Designing an antibody Fv against a SnoaL-like domain-containing protein

Target, a SnoaL-like domain-containing protein from Venturiales: MKLAFILSTATFAWATELRPNPKATPNCPGRPVSPAEQLCIFKDFVNLFYIKKDIPTAFQTHVLESYIQHNPNFPSGRQIAQDGLAKYIPPLNITVAKISLSDSTGWVMAKQVTAAQHAEGKGAYTVVVDVFRMDGSCVVEHWDVVQPRPVGASNPLAMLDRQGFGDVVRGCDAKVR

Starting antibody Fv: VH: EVQLVESGGGLVQPGGSLRLSCAASGFTLSSYPMSWVRQAPGKGLEWVSVILQQGFIDYADSVKGRFTISRHNSKNTLYLQMNSLRAEDTAVYYCARNGKGLDVWGQGTTVTVSS VL: DIVMTQSPSFLSASVGDRVTITCRASQGSKYSKVAWYQQKPGKAPKLLIYADSKLYSGVPSRFSGSGSGTEFTLTISSLQPEDFATYYCQQEYVFFSMTFGQGTKLEIK

Folding the sequences together gives this model.
């Protein structure tokens, strides 16, 4: 008697909540996650952002609407960062050299080569270290450090000159969205 | 002393090409966003292009697809490659450093596109 | 892109006058930041004001900037003979194409 009415009410409530919230993302606002789950979420973000360069999906899946930005040239906000980076990231050749996640802080060290640098053929590139704060499942804040490779480095292992960086996003089979 | 010096301007036919250079001294060019700004005779300032520290690039719609900004960090030099030039590209071209606003400017180089 | 529209296009004033130049953005945004430049004939522009209201180092304190949203102003509190120039506003964020206003020519009467 009461059980049948409760099931009908629950089904109706779920149906009314299926309409997408255009500001909602699968992982934001942050929900509690284990450190292992958080790493897998971060690896999915890195894969979308740096490897697939699918900036709209990376940001709409993983990034908080208010996204706090500390890069001196970009304002805060998910949408403006998404729109700008969707123009700027795809033309770059990006190699992700290292990632780390500890205490909800994710670190990405990447080698970036512009089309002009590649066409010139002189081995020029820039190293970027991106730092992301996560709140549970959600990427909420960003810093970066940028260093161009100097000409004439005598160290044969300068910066990211060596090759053979591994697949840094490997090792996660769980759904992260 | 912080300084920017443009060069490479000149007279060119419509459809021609020209490369501008901007030599920086007194600071590291790759540590700042760098811009090209132009001014047609008797007209106002027009932003042309910017390159950010990590190599992100943007262009004014009027030059997109025809102009290419680049830099050579070891030469501390900014470039503007201009292709498919049109009469409306005739201007003084300035390079400028984006510090607190466009805080350092060169004296400009003149490009004249005329049949 | 944000279009920056200056008014007036031309202004004549006397030494000692208070002068105000207005710049209007075609869209309001919390991300809009405006810079102001002075340009004398045959010379490169010089930065006066950045980030809406911050006075650039070495610029006389008679220059001030204000505004937010869609409307920004440059004020010269007591006009000097050396202030005869053309003045430009600029939208500073790269995502909005860093566009300039059309300019305001200031003549000293």

The site on the target includes a loop running from Asn73 through Phe74 and Pro75 to Gly77, a helix bearing Ile80, Asp83, Gly84, Lys87 and Tyr88, and the strand residues Val146 and Pro148. Numbering is sequential along each chain. Binder residues are marked heavy-chain or light-chain, and all others belong to the target.

Every structure and binding change here is a computational prediction, not an experimental observation. Each design is made from and compared with the incumbent, the best design so far, which at first is the starting Fv.

1. Say we engineer heavy-chain Gln53Val and light-chain Tyr31Arg into the binder. Is the prediction a gain, a loss or no real change in binding? Result: No real change, so the incumbent stays. Heavy-chain Val53 trades a hydrogen bond to Asn73 for nonpolar contact with Val146 and Pro148. Light-chain Tyr31 lies against Pro75, Ser76 and Ile80 and bonds to the Ser76 backbone, whereas the arginine finds no lasting partner. The effects may cancel, or both may be small.

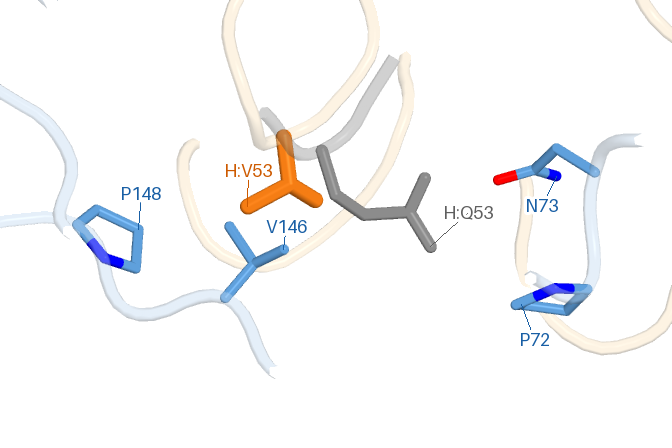
Heavy-chain Gln53Val near target Asn73, Val146 and Pro148, with the old side chain gray, the new one orange and target residues blue. Here and below, any dashes link polar atoms that lie close in one sampled model; the description keeps to bonds found in a majority of the models.

2. Do heavy-chain Gly55Arg and Asp58Glu undermine what the incumbent does well? Result: Yes, predicted binding weakens. In the incumbent, heavy-chain Gly55 grazes Thr114, while heavy-chain Asp58 forms a salt bridge with Lys87 and a hydrogen bond with Tyr88. The mutant cannot be placed reliably, so crowding by arginine and overreach by the longer glutamate are only possibilities.

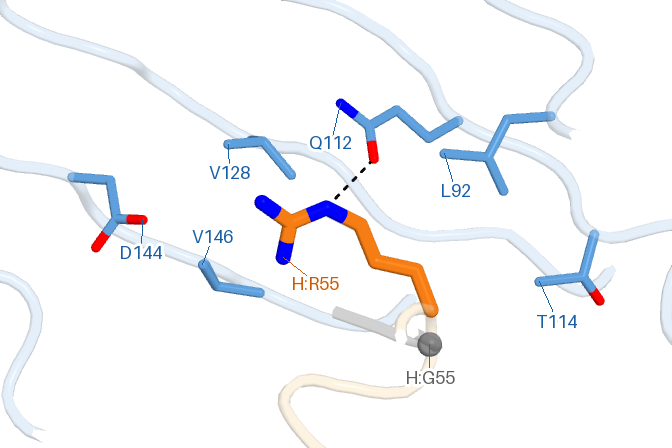
Heavy-chain Gly55Arg with target Leu92, Gln112 and Thr114.

3. Do heavy-chain Phe56Pro and light-chain Tyr31Arg leave binding unchanged? Result: No, predicted binding falls sharply, and no trustworthy complex emerges. Heavy-chain Phe56, in CDR-H2, normally rests among Phe74, Leu85, Tyr88, Ile89 and Leu92. Since the arginine is tolerated in design 1, suspicion falls on proline, which both removes the aromatic ring and constrains the loop backbone.

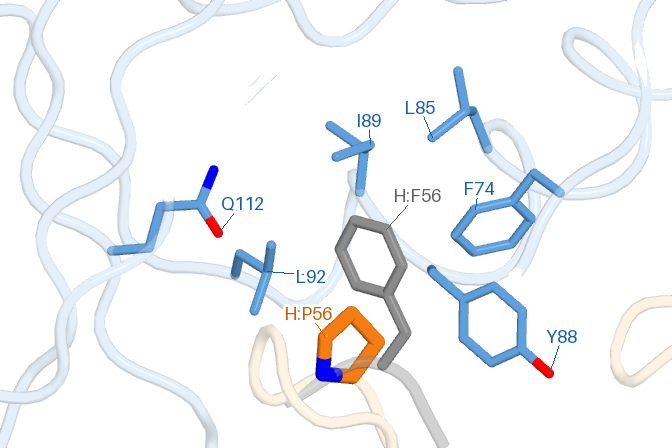
Heavy-chain Phe56Pro with target Phe74, Leu85, Tyr88, Ile89 and Leu92.

4. Suppose we combine heavy-chain Ser30Gly, Leu52Ile and Gly55Ala with light-chain Phe96Ala. Gain, loss or no real change? Result: No real change is predicted, and the mutations are not kept. Heavy-chain Ile52 holds Asn73 and Phe74 and adds Tyr88, and heavy-chain Ala55 reaches Leu92. Against that, light-chain Ala96 gives up Ile80, and heavy-chain Asp58 loses its hydrogen bond to Tyr88. Heavy-chain position 30 has no stable contact either way. Small gains plausibly offset small losses.

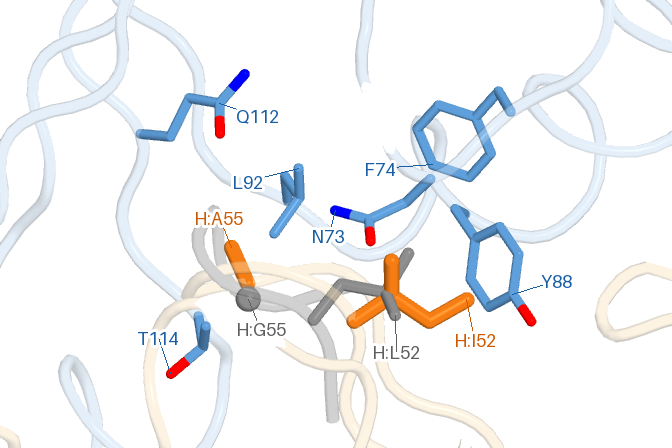
Heavy-chain Leu52Ile and Gly55Ala with target Asn73, Phe74, Tyr88 and Leu92.

5. Do heavy-chain Ser30Gly, Gln54Glu and Gly55Asp, together with light-chain Phe95Arg, undermine the incumbent? Result: Yes, computed binding is far weaker. In the incumbent, heavy-chain Gln54 touches Val146, and light-chain Phe95 in CDR-L3 sits among Phe74, Pro75, Ile80, Gly84 and Tyr88. Burying arginine in that largely nonpolar patch is probably costly, but without a dependable model of the complex, the new acids cannot be excluded.

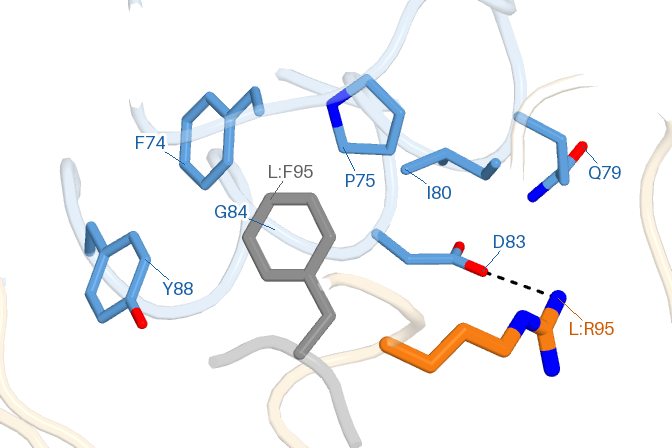
Light-chain Phe95Arg with target Phe74, Pro75, Ile80, Gly84 and Tyr88.

6. Do heavy-chain Asp58Trp and light-chain Tyr93Ser, Phe95Leu and Phe96Leu leave binding unchanged? Result: No, predicted binding rises greatly, and this becomes the incumbent. Heavy-chain Trp58 gives up the Lys87 salt bridge to lie against Phe74, Gly84 and Tyr88 and hydrogen-bond to the Gly84 backbone. Light-chain Leu95 keeps Phe74, Ile80 and Gly84 and adds a bond between its own backbone and that of Gly84. Light-chain Ser93 and Leu96 retain Pro75 and Ile80, respectively. The binder shifts, so heavy-chain Gln54 bonds to Asn71 and Asp144, and heavy-chain Phe56 leaves Phe74, Leu85 and Ile89 for Val128. Glycine leaves the helix surface open, which may suit a broad indole beside a compact leucine, though no single mutation can take the credit.

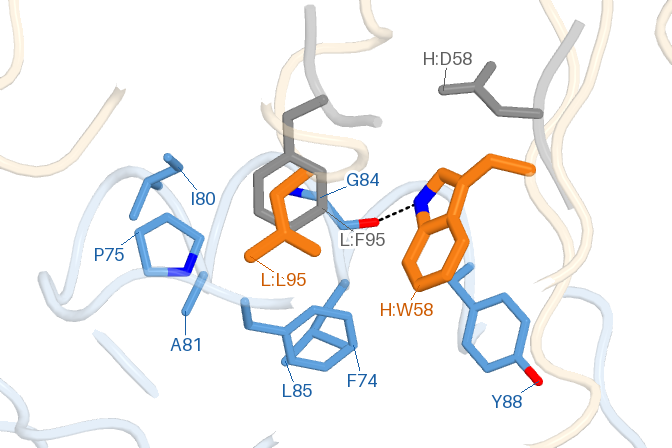
Light-chain Phe95Leu and heavy-chain Asp58Trp with target Phe74, Ile80, Gly84 and Tyr88.

7. Say we introduce heavy-chain Ile57Asn and light-chain Ser97Arg. Gain, loss or no real change? Result: A predicted loss. Light-chain Ser97 hydrogen-bonds to Lys87, whereas arginine puts a positive charge beside that lysine, making repulsion a likely cause. Heavy-chain position 57 only brushes Tyr88 before and after, although heavy-chain Gln54, in the same loop, loses its bonds to Asn71 and Asp144.

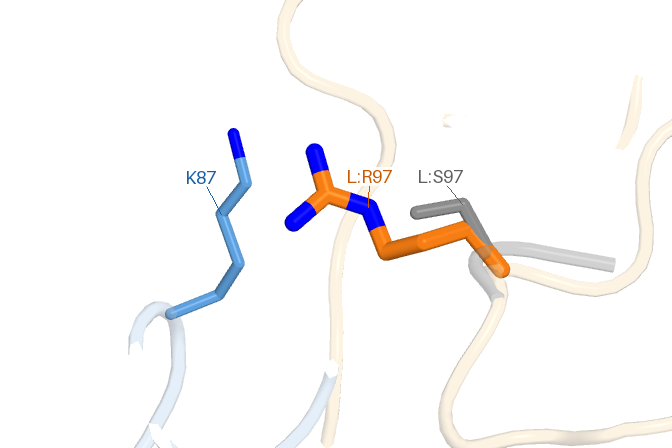
Light-chain Ser97Arg with target Lys87.

8. Do heavy-chain Pro33Asn and Trp58Tyr undermine the incumbent's hold? Result: Yes, modelled binding drops steeply. Heavy-chain Tyr58 keeps Tyr88 but loses Phe74 and Gly84, suggesting that the smaller ring cannot span loop and helix. Heavy-chain Asn33 gains a hydrogen bond to Asn73, but heavy-chain Gln53 loses its own, and heavy-chain Leu52 leaves Phe74. Either mutation could contribute.

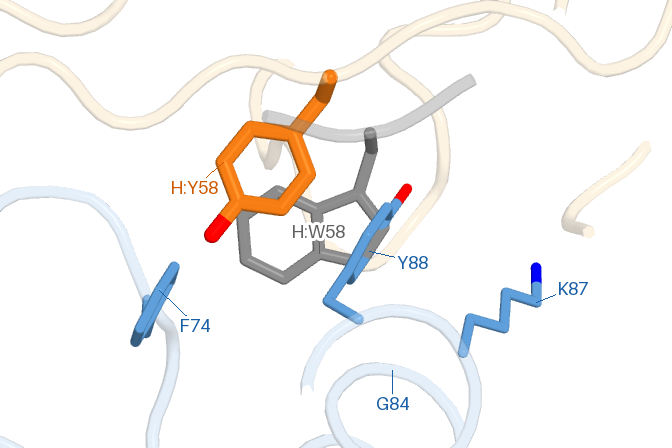
Heavy-chain Trp58Tyr with target Phe74, Gly84, Lys87 and Tyr88.

9. Is binding unchanged by heavy-chain Leu52Ile and light-chain Tyr31Ala? Result: No, it is predicted to go down. Heavy-chain Ile52 keeps Asn73 but loses Phe74, and light-chain Ala31 touches Pro75 and Ile80 where the tyrosine covers Ser76 and Gly77. The hydrogen bonds from heavy-chain Trp58 and light-chain Leu95 to Gly84 also disappear. Both mutated positions tolerate change in designs 1 and 4, so the shifted interface may be less forgiving.

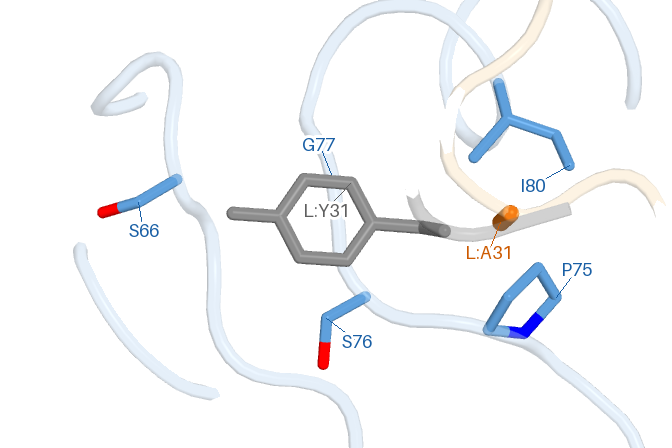
Light-chain Tyr31Ala with target Pro75, Ser76, Gly77 and Ile80.

10. Suppose we build in light-chain Leu95Thr and Leu96Asn. Gain, loss or no real change? Result: A large predicted loss. Light-chain Thr95 keeps Phe74 and Gly84 but exchanges packing against Ile80 for a bond to its backbone, while light-chain Asn96 still touches Ile80. The contacts alone hardly explain so large a drop. Probably the polar side chains cover this greasy surface poorly and pay to shed their water.

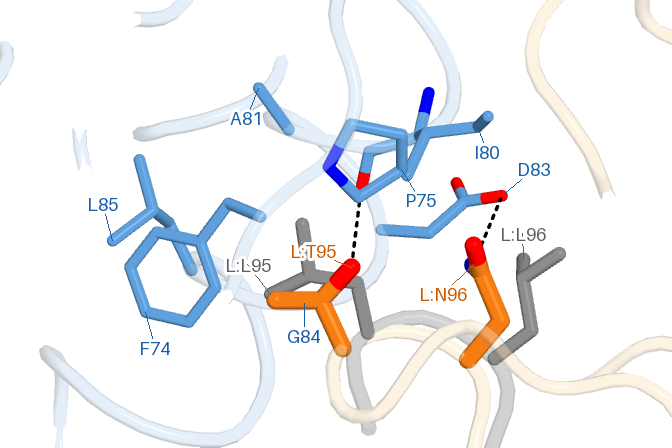
Light-chain Leu95Thr and Leu96Asn with target Phe74, Ile80 and Gly84.

11. Do heavy-chain Trp58Asp and light-chain Ser93Tyr, Leu95Phe and Ser97Pro undermine the incumbent? Result: Yes, expected binding is far weaker. Apart from the proline, these restore starting residues, and the binder shifts, returning heavy-chain Phe56 to Phe74, Leu85 and Ile89. Heavy-chain Asp58 regains the Lys87 salt bridge but abandons Phe74, Gly84 and Tyr88. Light-chain Tyr93 keeps Pro75, light-chain Phe95 loses Gly84, and light-chain Pro97 lacks the serine's bond to Lys87. The salt bridge seems too little to repay these losses.

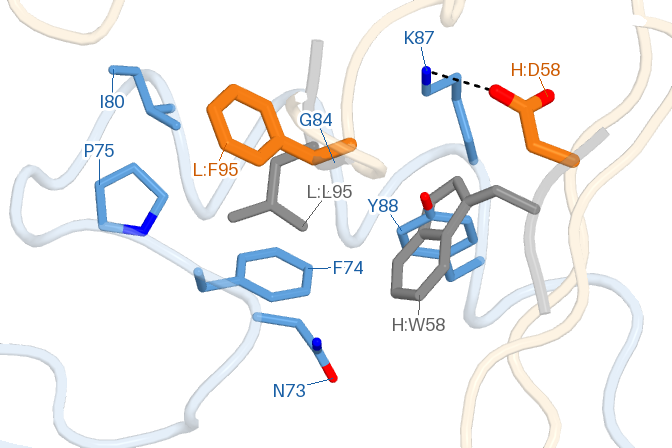
Light-chain Leu95Phe and heavy-chain Trp58Asp with target Phe74, Gly84, Lys87 and Tyr88.

12. Do light-chain Ser29Tyr and Leu96Val leave binding as it is? Result: No, predicted binding goes up, and both pass into the new incumbent. Light-chain Ser29, in CDR-L1, has no consistent partner, but tyrosine lies along Gln79, Ile80 and Asp83 and hydrogen-bonds to Asp83. Light-chain Val96 retains Ile80. A ring with a polar tip suits this mixed helix face and is the likelier source of the gain, though it is not tested alone. The gain comes despite heavy-chain Trp58 losing Gly84 and heavy-chain Leu52 losing Phe74.

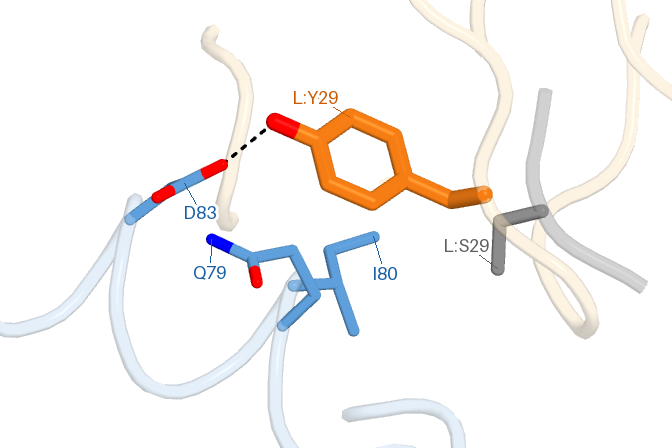
Light-chain Ser29Tyr with target Gln79, Ile80 and Asp83.

13. Say we engineer in heavy-chain Leu52Phe and Ile57Asn with light-chain Tyr29Leu and Leu95Phe. Gain, loss or no real change? Result: A large computed loss. Leucine at light-chain 29 has no hydroxyl to offer Asp83. The new rings might also crowd Asn73, beside heavy-chain 52, or Phe74, Ile80 and Gly84, around light-chain 95. With the bound arrangement uncertain, these remain conjectures.

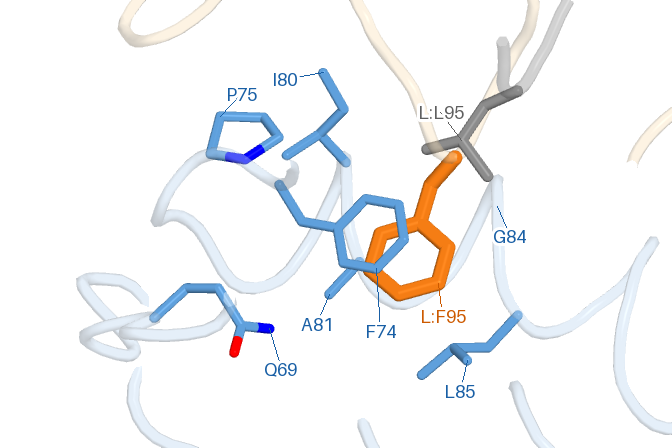
Light-chain Leu95Phe with target Phe74, Ile80, Gly84 and Leu85.

14. Do heavy-chain Leu52Met and light-chain Tyr31Val undermine what the incumbent achieves? Result: Yes, predicted binding falls a long way. Heavy-chain Met52 still meets Asn73, but light-chain Val31 loses Ser76 and Gly77 and finds no replacement. The binder moves, bringing light-chain Leu95 against Ala81 and Leu85 and breaking the bonds from heavy-chain Gln54 to Asn71 and Asp144. As in design 9, the tyrosine may help steady this orientation, although heavy-chain 52 changes in both cases.

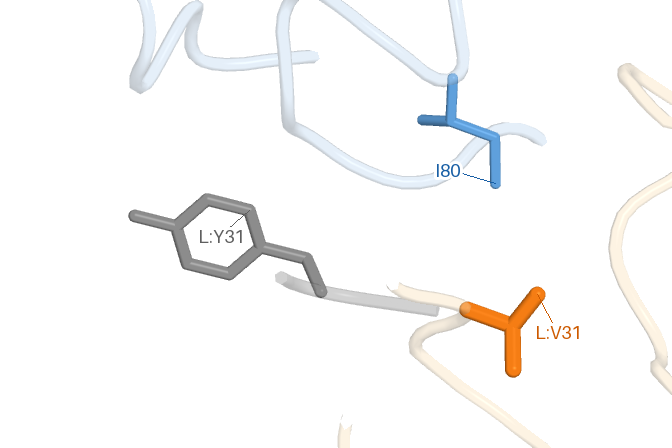
Light-chain Tyr31Val with target Ile80, the old binder superimposed on the new pose.

15. Is binding unchanged by heavy-chain Gln54Tyr and Trp58Asp? Result: No, modelled binding goes down. Heavy-chain Tyr54 lies against Val146 and Pro148 but gives up the bonds to Asn71 and Asp144. Heavy-chain Asp58 exchanges Phe74 and Tyr88 for a salt bridge to Lys87, which in turn parts from light-chain Asp1. A new bridge from light-chain Lys30 to Glu65 does not rescue the design. Taken with designs 8 and 11, this points to the missing tryptophan.

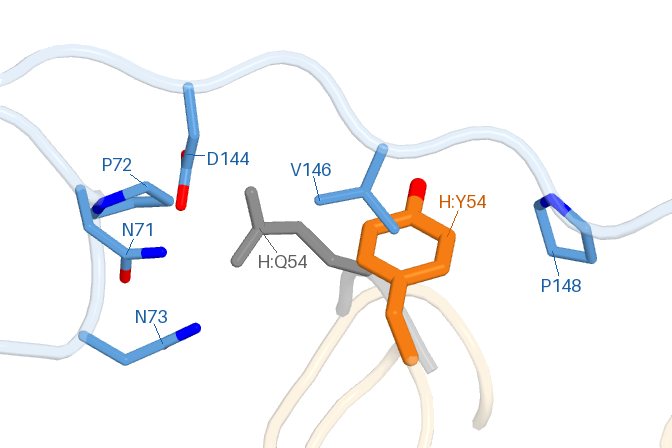
Heavy-chain Gln54Tyr with target Asn71, Asp144, Val146 and Pro148.

16. Suppose we add light-chain Ser93Asn and Leu95Tyr. Gain, loss or no real change? Result: A predicted loss. Light-chain Asn93 keeps Pro75 and adds Ile80, while light-chain Tyr95 keeps the leucine's partners and adds Pro75, Ala81 and Leu85. These wider contacts do not explain the outcome. Burying polar groups against nonpolar residues may cost more than the packing returns.

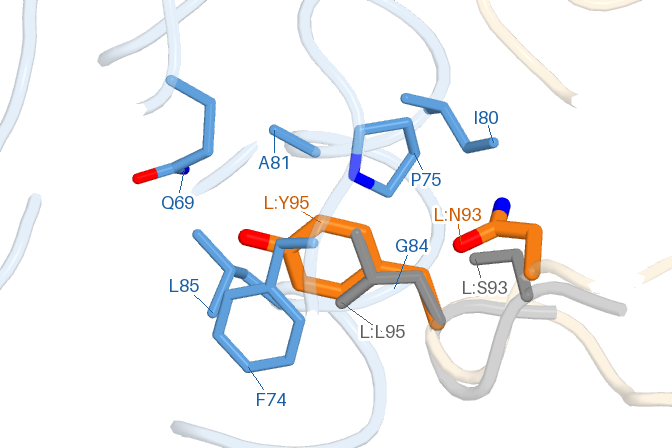
Light-chain Leu95Tyr and Ser93Asn with target Phe74, Pro75, Ile80, Ala81 and Leu85.

17. Do heavy-chain Phe56Ala and light-chain Ser32Trp undermine the incumbent? Result: No, they build on it, improving predicted binding, and both are kept. Light-chain Trp32 rests against Ile80, which the serine only skims, and light-chain Leu95 gains Leu85. Heavy-chain Ala56 gives up Val128 and Val146 and scarcely reaches Tyr88, while heavy-chain Gln54 loses its bonds to Asn71 and Asp144. Better cover of Ile80 may outweigh those losses, or removing the phenyl ring may let the binder settle against the helix. The drop in design 3 may therefore reflect proline itself or the earlier orientation.

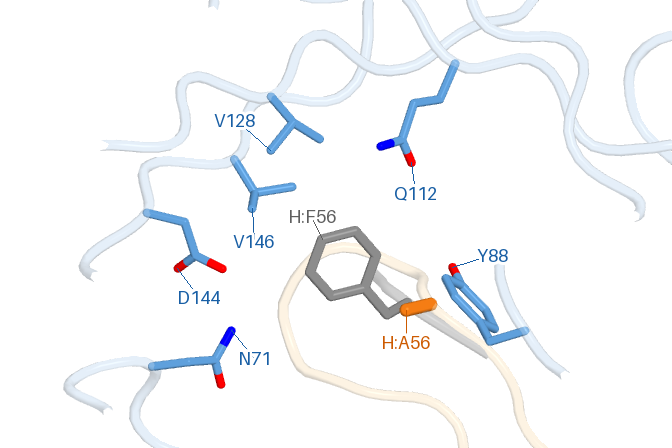
Heavy-chain Phe56Ala with target Tyr88, Val128 and Val146.

Design 17 is the best overall, with a confidently modelled interface and far better predicted binding than the start. It carries heavy-chain Phe56Ala and Asp58Trp and light-chain Ser29Tyr, Ser32Trp, Tyr93Ser, Phe95Leu and Phe96Val.

Final sequence: VH: EVQLVESGGGLVQPGGSLRLSCAASGFTLSSYPMSWVRQAPGKGLEWVSVILQQGAIWYADSVKGRFTISRHNSKNTLYLQMNSLRAEDTAVYYCARNGKGLDVWGQGTTVTVSS VL: DIVMTQSPSFLSASVGDRVTITCRASQGYKYWKVAWYQQKPGKAPKLLIYADSKLYSGVPSRFSGSGSGTEFTLTISSLQPEDFATYYCQQESVLVSMTFGQGTKLEIK

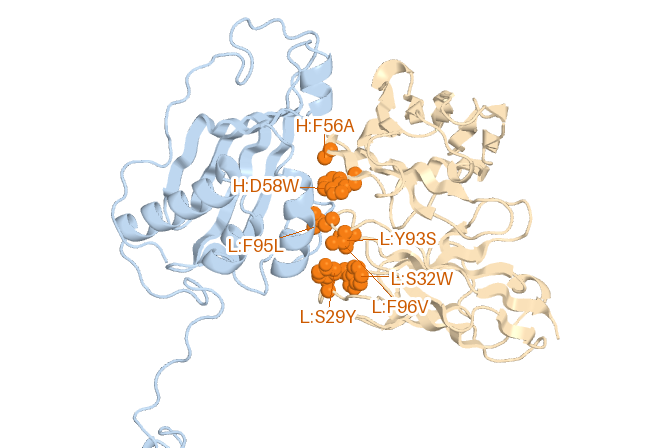
The whole final complex, with the target pale blue, the binder pale orange and side chains that differ from the start as orange spheres.

What does this target want from a binder? The predictions favor nonpolar cover over Phe74 and the helix face from Ile80 to Tyr88, although each preference is inferred from mutations made in groups. At the centre, they favor tryptophan at heavy-chain 58, spanning Phe74 and Tyr88, and leucine at light-chain 95, among Phe74, Ile80, Gly84 and Leu85. Around Ile80 they favor light-chain Trp32, a modest aliphatic residue such as light-chain Val96, and light-chain Tyr29, which also bonds to Asp83. Along the target loop, light-chain Tyr31 covers Ser76 and Gly77, light-chain Ser93 meets Pro75, and heavy-chain Leu52 and Gln53 hold Asn73.

The predictions disfavor designs that put a polar or charged residue at light-chain 95 or return a ring there, replace heavy-chain Trp58, shrink light-chain Tyr31, place positive charge beside Lys87, or put proline at heavy-chain 56. The ring at heavy-chain 56 and the hydrogen bonds of heavy-chain Gln54 appear expendable once the helix is well covered.